Interviewer: The target is a histidine kinase from Actinomycetaceae, possibly a single domain of it: MAWWTDPDNAATPPVTMDRVAAWLERIGWEYERRRGGDYDEIHTGAGRTQLLIEIPNPRLLSVRGRETYGTGHGPGAQERVAAAATQVNESCWVPSLFALPSQGDATTVATRALVNIEAGANDEQLHDYLGLMTTTTVERFKALRELLGIDDEEEAG

The starting binder is: SLLSEERWKLYKEMMKVVKKEAEEKGPDFDEEDVEKIAEEFREKDPDMTDSEFNIMKTLLTFFYFNIAQ

The two are predicted to dock like this:
Amino acid sequence: MAWWTDPDNAATPPVTMDRVAAWLERIGWEYERRRGGDYDEIHTGAGRTQLLIEIPNPRLLSVRGRETYGTGHGPGAQERVAAAATQVNESCWVPSLFALPSQGDATTVATRALVNIEAGANDEQLHDYLGLMTTTTVERFKALRELLGIDDEEEAG
Amino acid sequence: SLLSEERWKLYKEMMKVVKKEAEEKGPDFDEEDVEKIAEEFREKDPDMTDSEFNIMKTLLTFFYFNIAQ
């Protein structure tokens, strides 16, 4: 039996996708878990923001956000979205928004938040990480939409 | 550490009310209605701190965004 179970330290078990799913159930979110090749993915969302939660390796917990906007044709459409994302980034610390290359008349903006989980986490720590990562991601996209003049229910023109 | 177990139980009750009222009111239900529900629960619980309330309201609002998509 390991002496490291000393009560001076709170247990920090490995962070797993089962524990991530349990947290989503606790906060009432609907989600889809996909059993992937190298690792499982959790797909969820809030409003227009699509979220992807992953543990790509034992050291990282990742929350990626995405939104796609119709920006129309023309030389300025992609740049307008990218400039707005940059403006949001300058007023916020992390996670950063970045525009992906245009696909026709649509632009996708993404974020990625990462936390080091190599030492594990107790439930309180894990819930804090997930809460922060998901809510700040949704708030970044809300800020972006406000700059772009996009309603939660509209496509950008 | 976000919320105590007692507050998680209360949060569950708030989610049930939001879900029920959103279903009953339909498309006219919005974020302002979520805030009113949270405020009503706070009025019944005078020991709730500002910090607890803000956390619970934020989680409740994002719960609503999740189920409304």
């Amino acid at each position: 039996m390991a002496w490291w179970t000393d009560p001076d330290n709170a247990a920090t078990p490995p962070v797993t996708m089962d524990r991530v799913a349990a947290w989503l159930e606790r906060i009432g979110w609907e989600y889809e878990r996909r059993r992937g090749g190298d690792y499982d993915e959790i797909h969820t969302g809030a409003g227009r923001t699509q979220l992807l939660i992953e543990i790509p390796n034992p050291r990282l917990l990742s929350v990626r956000g995405r939104e796609t906007y119709g920006t129309g044709h023309g030389p300025g459409a992609q740049e307008r979205v990218a400039a707005a994302a940059t403006q949001v980034n300058e007023s916020c610390w992390v996670p950063s928004l970045f525009a992906l290359p245009s696909q026709g008349d649509a632009t996708t903006v993404a974020t990625r938040a990462l936390v080091n989980i190599e030492a594990g986490a107790n439930d309180e720590q894990l819930h804090d990480y997930l809460g922060l990562m998901t809510t700040t991601t949704v708030e970044r996209f809300k800020a972006l939409r406000e700059l772009l003049g996009i309603d939660d229910e509209e496509e950008a023109g | 550490s976000l919320l105590s177990e007692e507050r998680w139980k209360l949060y569950k009750e708030m989610m049930k009310v939001v879900k029920k009222e959103a279903e009953e009111k339909g498309p006219d239900f919005d974020e302002e209605d979520v805030e009113k529900i949270a405020e009503e629960f706070r009025e019944k619980d005078p020991d709730m701190t500002d910090s607890e309330f803000n956390i619970m309201k934020t989680l409740l609002t994002f719960f609503y965004f999740n189920i409304a998509q």

Designer: All structures and binding effects here are computed, and confirming them would take experiments.

Interviewer: The first candidate is F65E, in binder helix 3. F65 rests against target A46 and shares a backbone hydrogen bond with G47. What happens?

Designer: The swap is predicted to diminish binding sharply, leaving no reliable pose. In this sequence, a charged side chain may be a poor substitute for the ring's packing.

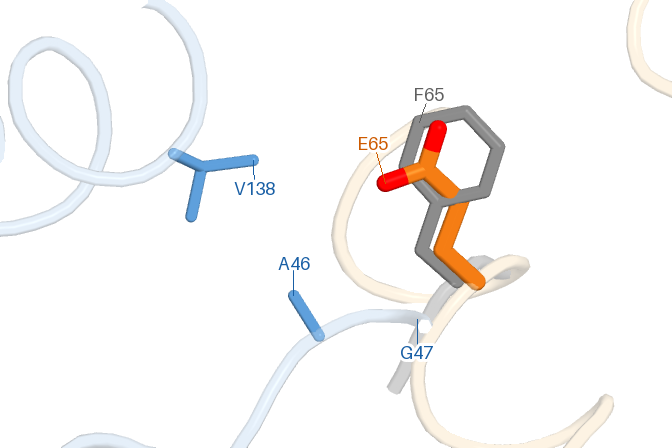
Binder swap F65E is overlaid on the earlier pose, with the old side chain gray, the new one orange and target A46, G47 and V138 blue. Dashes in these pictures mark polar contacts in a single prediction; the discussion ignores those that don't recur across predictions.

Interviewer: What about M15F in helix 1, where the methionine lies against target I27 and G28?

Designer: Predicted binding is greatly diminished, and the binder cannot be placed with confidence. A rigid ring may not fit where flexible methionine meets the target's backbone.

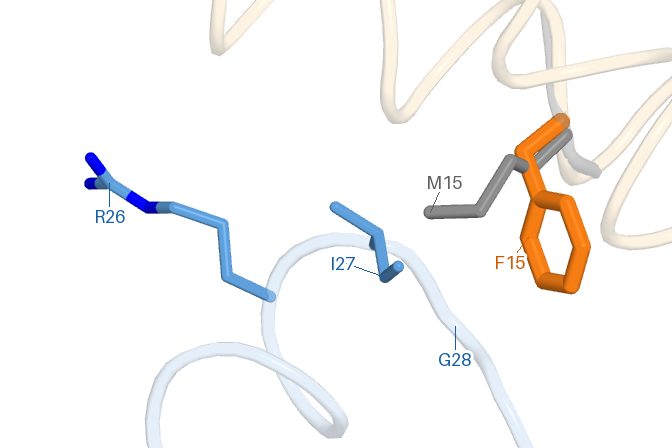
M15F is overlaid on the earlier pose near target R26, I27 and G28.

Interviewer: Take E31Y, F62W and I67Q together. Binder F62 contacts target W29, T135, V138 and E139, while binder E31 and I67 graze target K142 and G28, respectively.

Designer: They are predicted to diminish binding severely, with no dependable pose. Tryptophan could be too bulky at 62, though the other swaps may contribute.

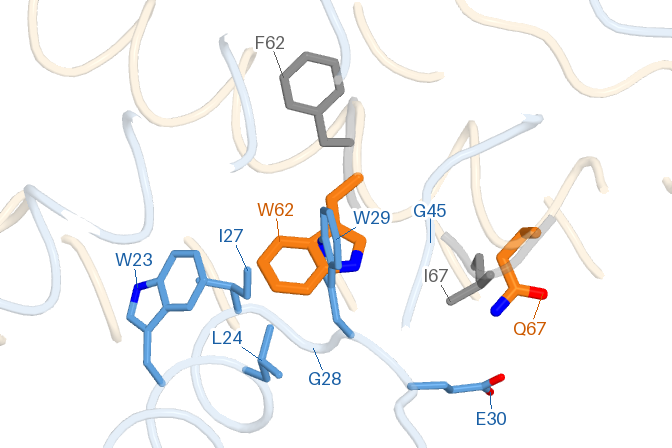
F62W and I67Q are overlaid on the earlier pose near target W23, G28 and W29.

Interviewer: Suppose M15F comes with K12E, whose lysine has no lasting target contact?

Designer: Expected binding again diminishes steeply, and no clear pose emerges. M15F does that alone, so this says little about K12E.

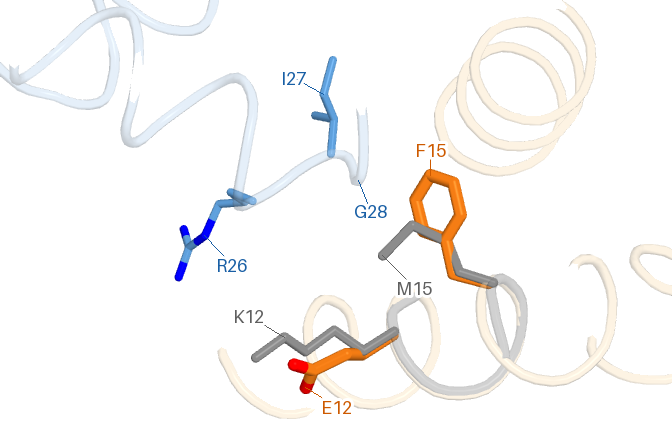
M15F and K12E are overlaid on the earlier pose beside target R26, I27 and G28.

Interviewer: And N66I? Binder N66 lies on target W29 and hydrogen-bonds to T44 and the backbones of E30 and G45.

Designer: Modelled binding diminishes drastically, and the pose becomes uncertain. Isoleucine's nonpolar side chain cannot make those hydrogen bonds, which is the likely reason.

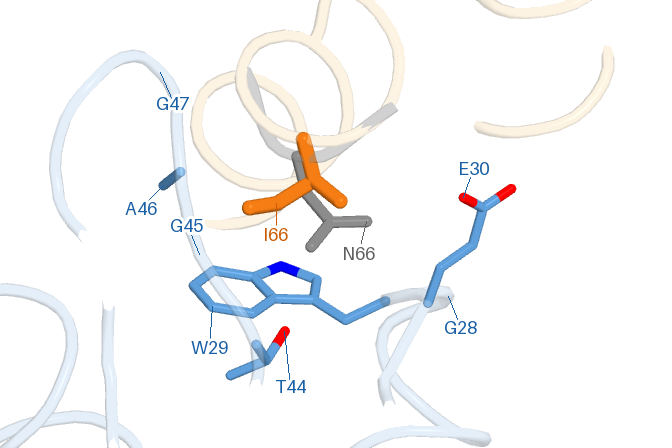
N66I is overlaid on the earlier pose near target W29, E30, T44 and G45.

Interviewer: How about E31A, F63I and F65M? Binder F63 sits against target G28, near F65's contact with target A46.

Designer: This candidate is predicted to diminish binding. Binder I63 touches target I27 and G28, and M65 trades target A46 for V138 while keeping the backbone bond. Binder A31 has no steady contact, and M15 loses target I27. Despite some contacts gained elsewhere, the aliphatic replacements may cover this surface less well than the rings.

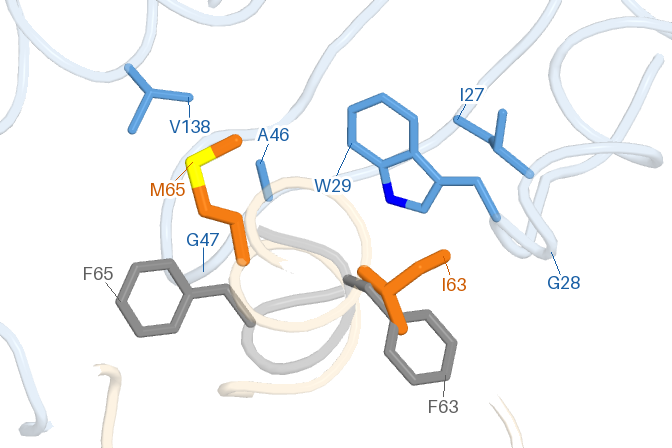
F65M and F63I appear with target I27, G28, A46 and V138.

Interviewer: Next are K12E, M14A and F62M. Of the old residues, only F62 steadily touches the target, between W29 and the helix carrying T135.

Designer: These are predicted to boost binding, and the candidate becomes the incumbent, the design that further swaps build on. Binder E12 forms a salt bridge with target R26. M62 settles against target W29, T134, T135 and V138, and binder F63 now reaches W29 too. A14 makes no steady contact. Both charge pairing and methionine's flexibility plausibly help, but their shares cannot be separated.

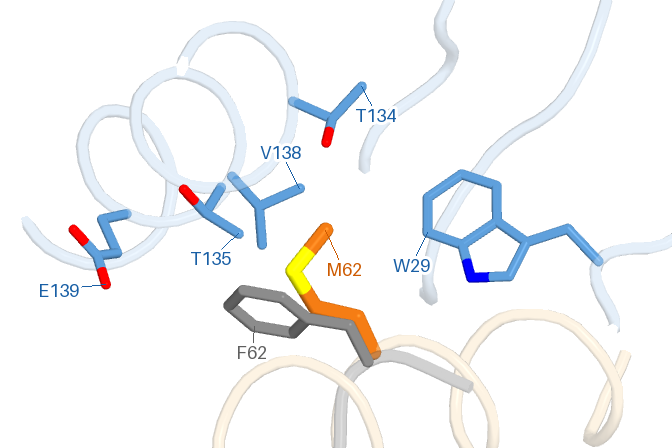
F62M is shown among target W29, T134, T135, V138 and E139.

Interviewer: And S1T, E5W and L59M? Binder S1 hydrogen-bonds to target E124, E5 forms a salt bridge with target R26, and L59 touches target T135.

Designer: Modelled binding diminishes relative to the incumbent. T1 keeps its hydrogen bond and adds target D128, but W5 only leans on R26, and M59 merely brushes target W23, I27 and T135. The lost charge pair and looser packing are likely costs.

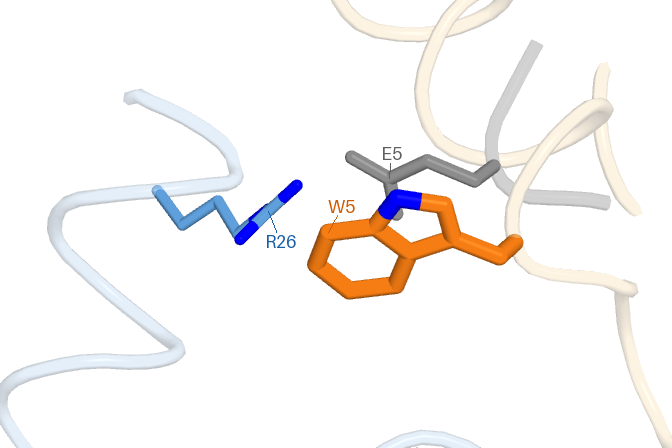
E5W is shown beside target R26.

Interviewer: What of M62F, F63E and F65E, all in helix 3? The old side chains cover target G28, W29, A46 and the T135 helix.

Designer: The set is predicted to diminish binding drastically, with no trustworthy pose. Introducing two carboxylates along a nonpolar face may be costly, since burial strips them of water.

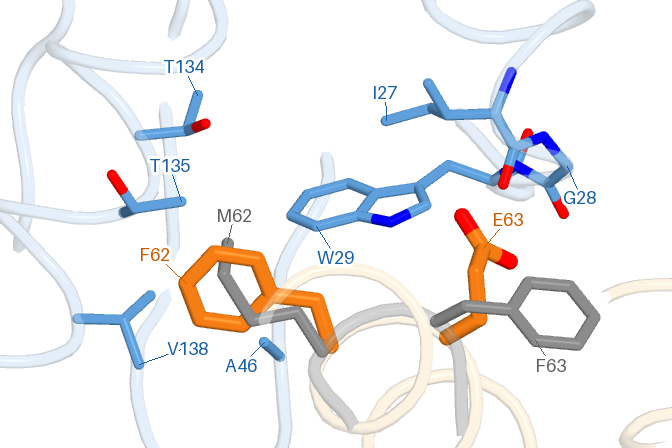
M62F and F63E are overlaid on the earlier pose near target G28, W29 and T135.

Interviewer: Consider Y11F, T61F and M62F. Binder Y11 touches target I27 and hydrogen-bonds to its backbone, while T61 has no steady partner.

Designer: Computed binding is much diminished, and the placement is uncertain. Phenylalanine lacks the hydroxyl for that bond, which may matter, as may crowding from adjacent rings at 61 and 62.

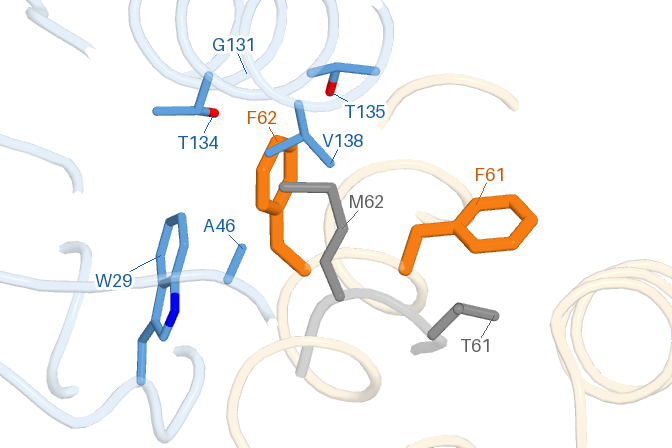
M62F and T61F appear with target W29, G131, T135 and V138.

Interviewer: How do S1M, E12A and M15L fare? The old residues meet target E124, R26 and the I27–G28 pair, respectively.

Designer: They are predicted to diminish binding heavily, without a convincing pose. Alanine cannot keep the salt bridge, and branched leucine may fit poorly at 15, but neither effect is isolated.

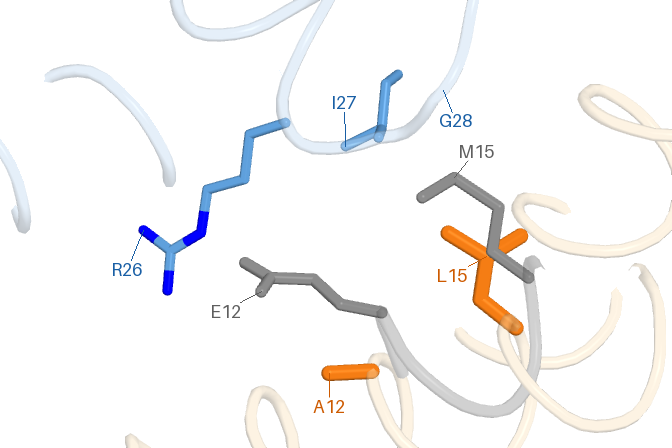
M15L and E12A are shown near target R26, I27 and G28.

Interviewer: What does F65E alone do in this incumbent, where F65 simply rests on target A46?

Designer: Here it is predicted to boost binding, and it is carried forward. E65 keeps the A46 contact and gains a backbone hydrogen bond to target G47, despite the like charge of target D152 nearby. That bond may help, but it needs no particular side chain, and the contacts do not really explain the reversal from the starting design. A swap's effect can depend on the surrounding sequence.

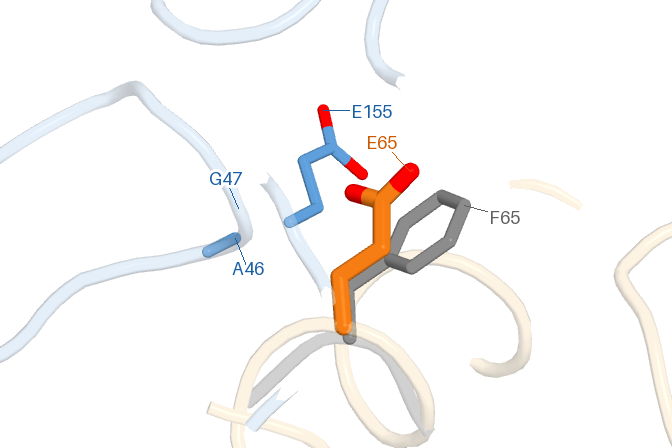
F65E appears beside target A46, G47 and E155.

Interviewer: And M15F in this new incumbent, with M15 still against target I27 and G28?

Designer: Predicted binding diminishes sharply. The binder adopts a different pose, with F15 on target W93 and V94, which suggests again that the original site accommodates the ring poorly.

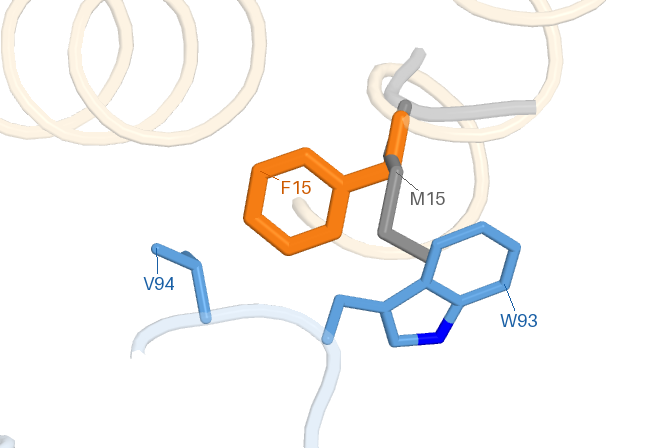
M15F is shown near target W93 and V94, with the old binder overlaid on the new pose.

Interviewer: What if K9D and K57R accompany M15F? Binder K9 skims target R26, and K57 has no stable contact.

Designer: That too is predicted to diminish binding greatly, and no pose is reliable. M15F could account for it alone.

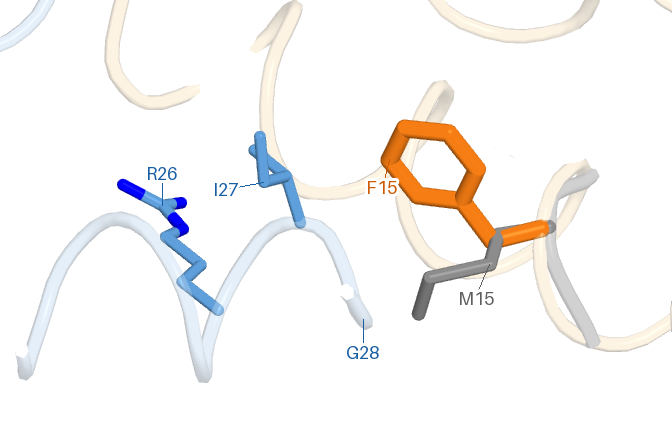
M15F is overlaid on the earlier pose beside target R26, I27 and G28.

Interviewer: Now E12D, N66D and Q69N. Binder E12 pairs with target R26, and Q69 grazes target G45 and G47. N66 still touches target W29 and bonds to E30, T44 and G45.

Designer: Binding is predicted to diminish steeply, with no settled pose. Aspartate lacks asparagine's hydrogen-bond donor, as isoleucine does, so a broken network would fit both results at 66. The shorter side chains at 12 and 69 could also contribute.

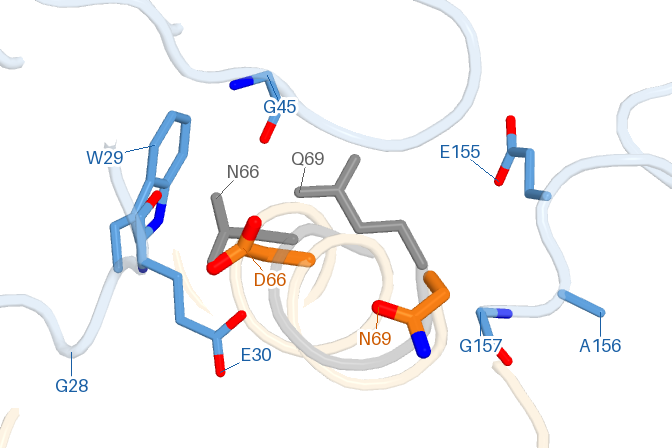
N66D and Q69N are overlaid on the earlier pose near target W29, E30 and G45.

Interviewer: What about Y11F, E12K and E65N, at positions touching target I27, R26 and A46–G47, respectively?

Designer: Expected binding is severely diminished, leaving the pose in doubt. Plausibly, losing the tyrosine hydroxyl and putting lysine beside a positive arginine both hurt. The part E65N plays is unclear.

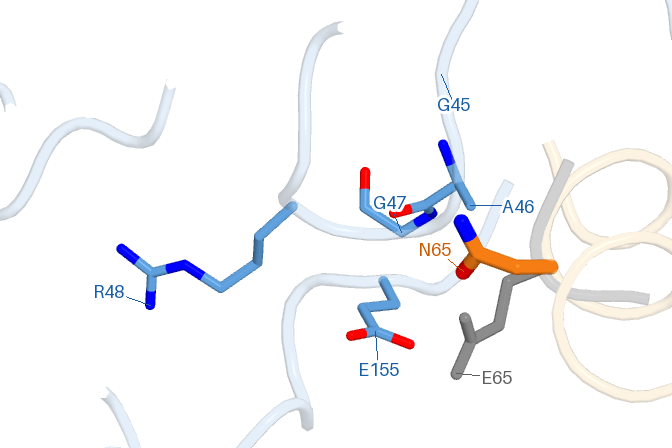
E65N is overlaid on the earlier pose near target A46, G47 and R48.

Interviewer: Take W8M, M62F and F63Y. Binder W8 contacts target W23, R26, I27 and H127, while M62 and F63 share target W29.

Designer: Predicted binding is essentially unchanged, so the incumbent stays. M8 touches only R26, both F62 and Y63 lose W29, and F62 shifts toward target E139 and K142. Gains elsewhere may compensate: binder E65 forms a salt bridge with K142, and S1 engages target E124 and D128.

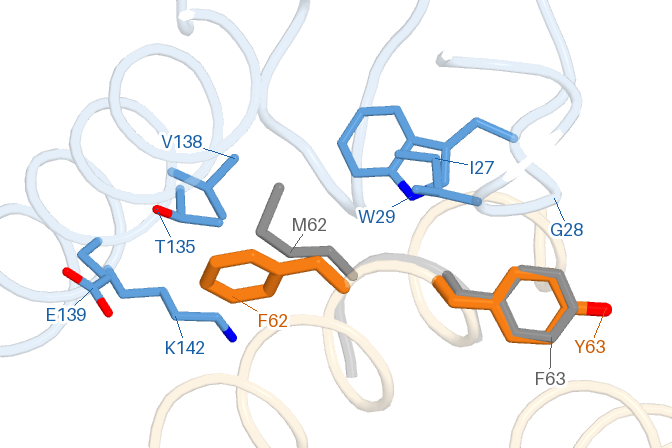
M62F and F63Y appear with target G28, W29, E139 and K142.

Interviewer: And W8M with A68K? W8 has those same contacts, and A68 has no steady ones.

Designer: The pair is predicted to boost binding and is kept. M8 rests on target R26 and H127, while K68 has no lasting partner. Binder L3, I55 and L59 gain contacts with target H127, L132 and W23, respectively, although binder L2 stops packing against target D128 and E65 loses its backbone bond. A slimmer residue at 8 may let the binder settle closer, but the added charge at 68 could matter too.

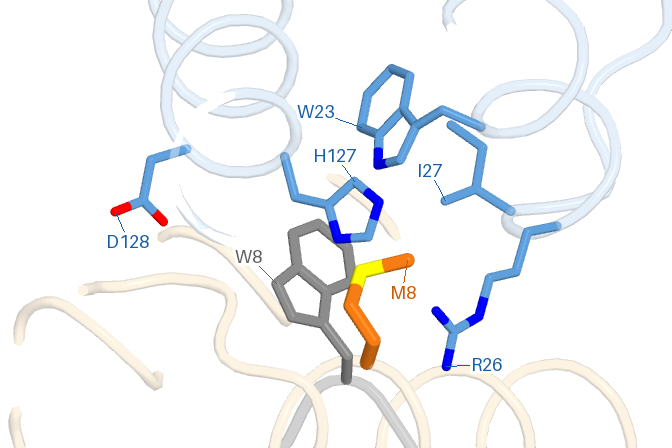
W8M is shown among target W23, R26, I27, H127 and D128.

Interviewer: Which design comes out best overall?

Designer: This incumbent, carrying W8M, K12E, M14A, F62M, F65E and A68K. Together they are predicted to boost binding greatly over the start, with a confidently modelled interface. Its sequence is: SLLSEERMKLYEEAMKVVKKEAEEKGPDFDEEDVEKIAEEFREKDPDMTDSEFNIMKTLLTMFYENIKQ

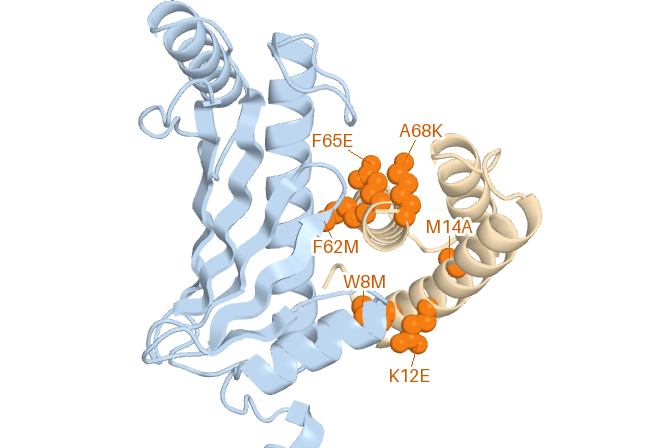
The final complex shows the target in pale blue and the binder in pale orange, with changed side chains as orange spheres.

Interviewer: So what does this target want from a binder?

Designer: On binder helix 1, the predictions favor glutamates at 5 and 12 to pair with target R26, tyrosine at 11 to bond to the backbone of target I27, and flexible methionines at 8 and 15. On helix 3, they favor nonpolar packing from I55, L59, M62 and F63 across target W23, W29 and the T135 helix, plus asparagine at 66 to bond with target E30, T44 and G45. Many of these preferences rest on grouped swaps.

They argue most directly against phenylalanine at binder position 15 and isoleucine at 66, and more tentatively against removing the acids near target R26 or putting a charge at binder position 63. Glutamate at 65 is favored only once K12E, M14A and F62M are in place.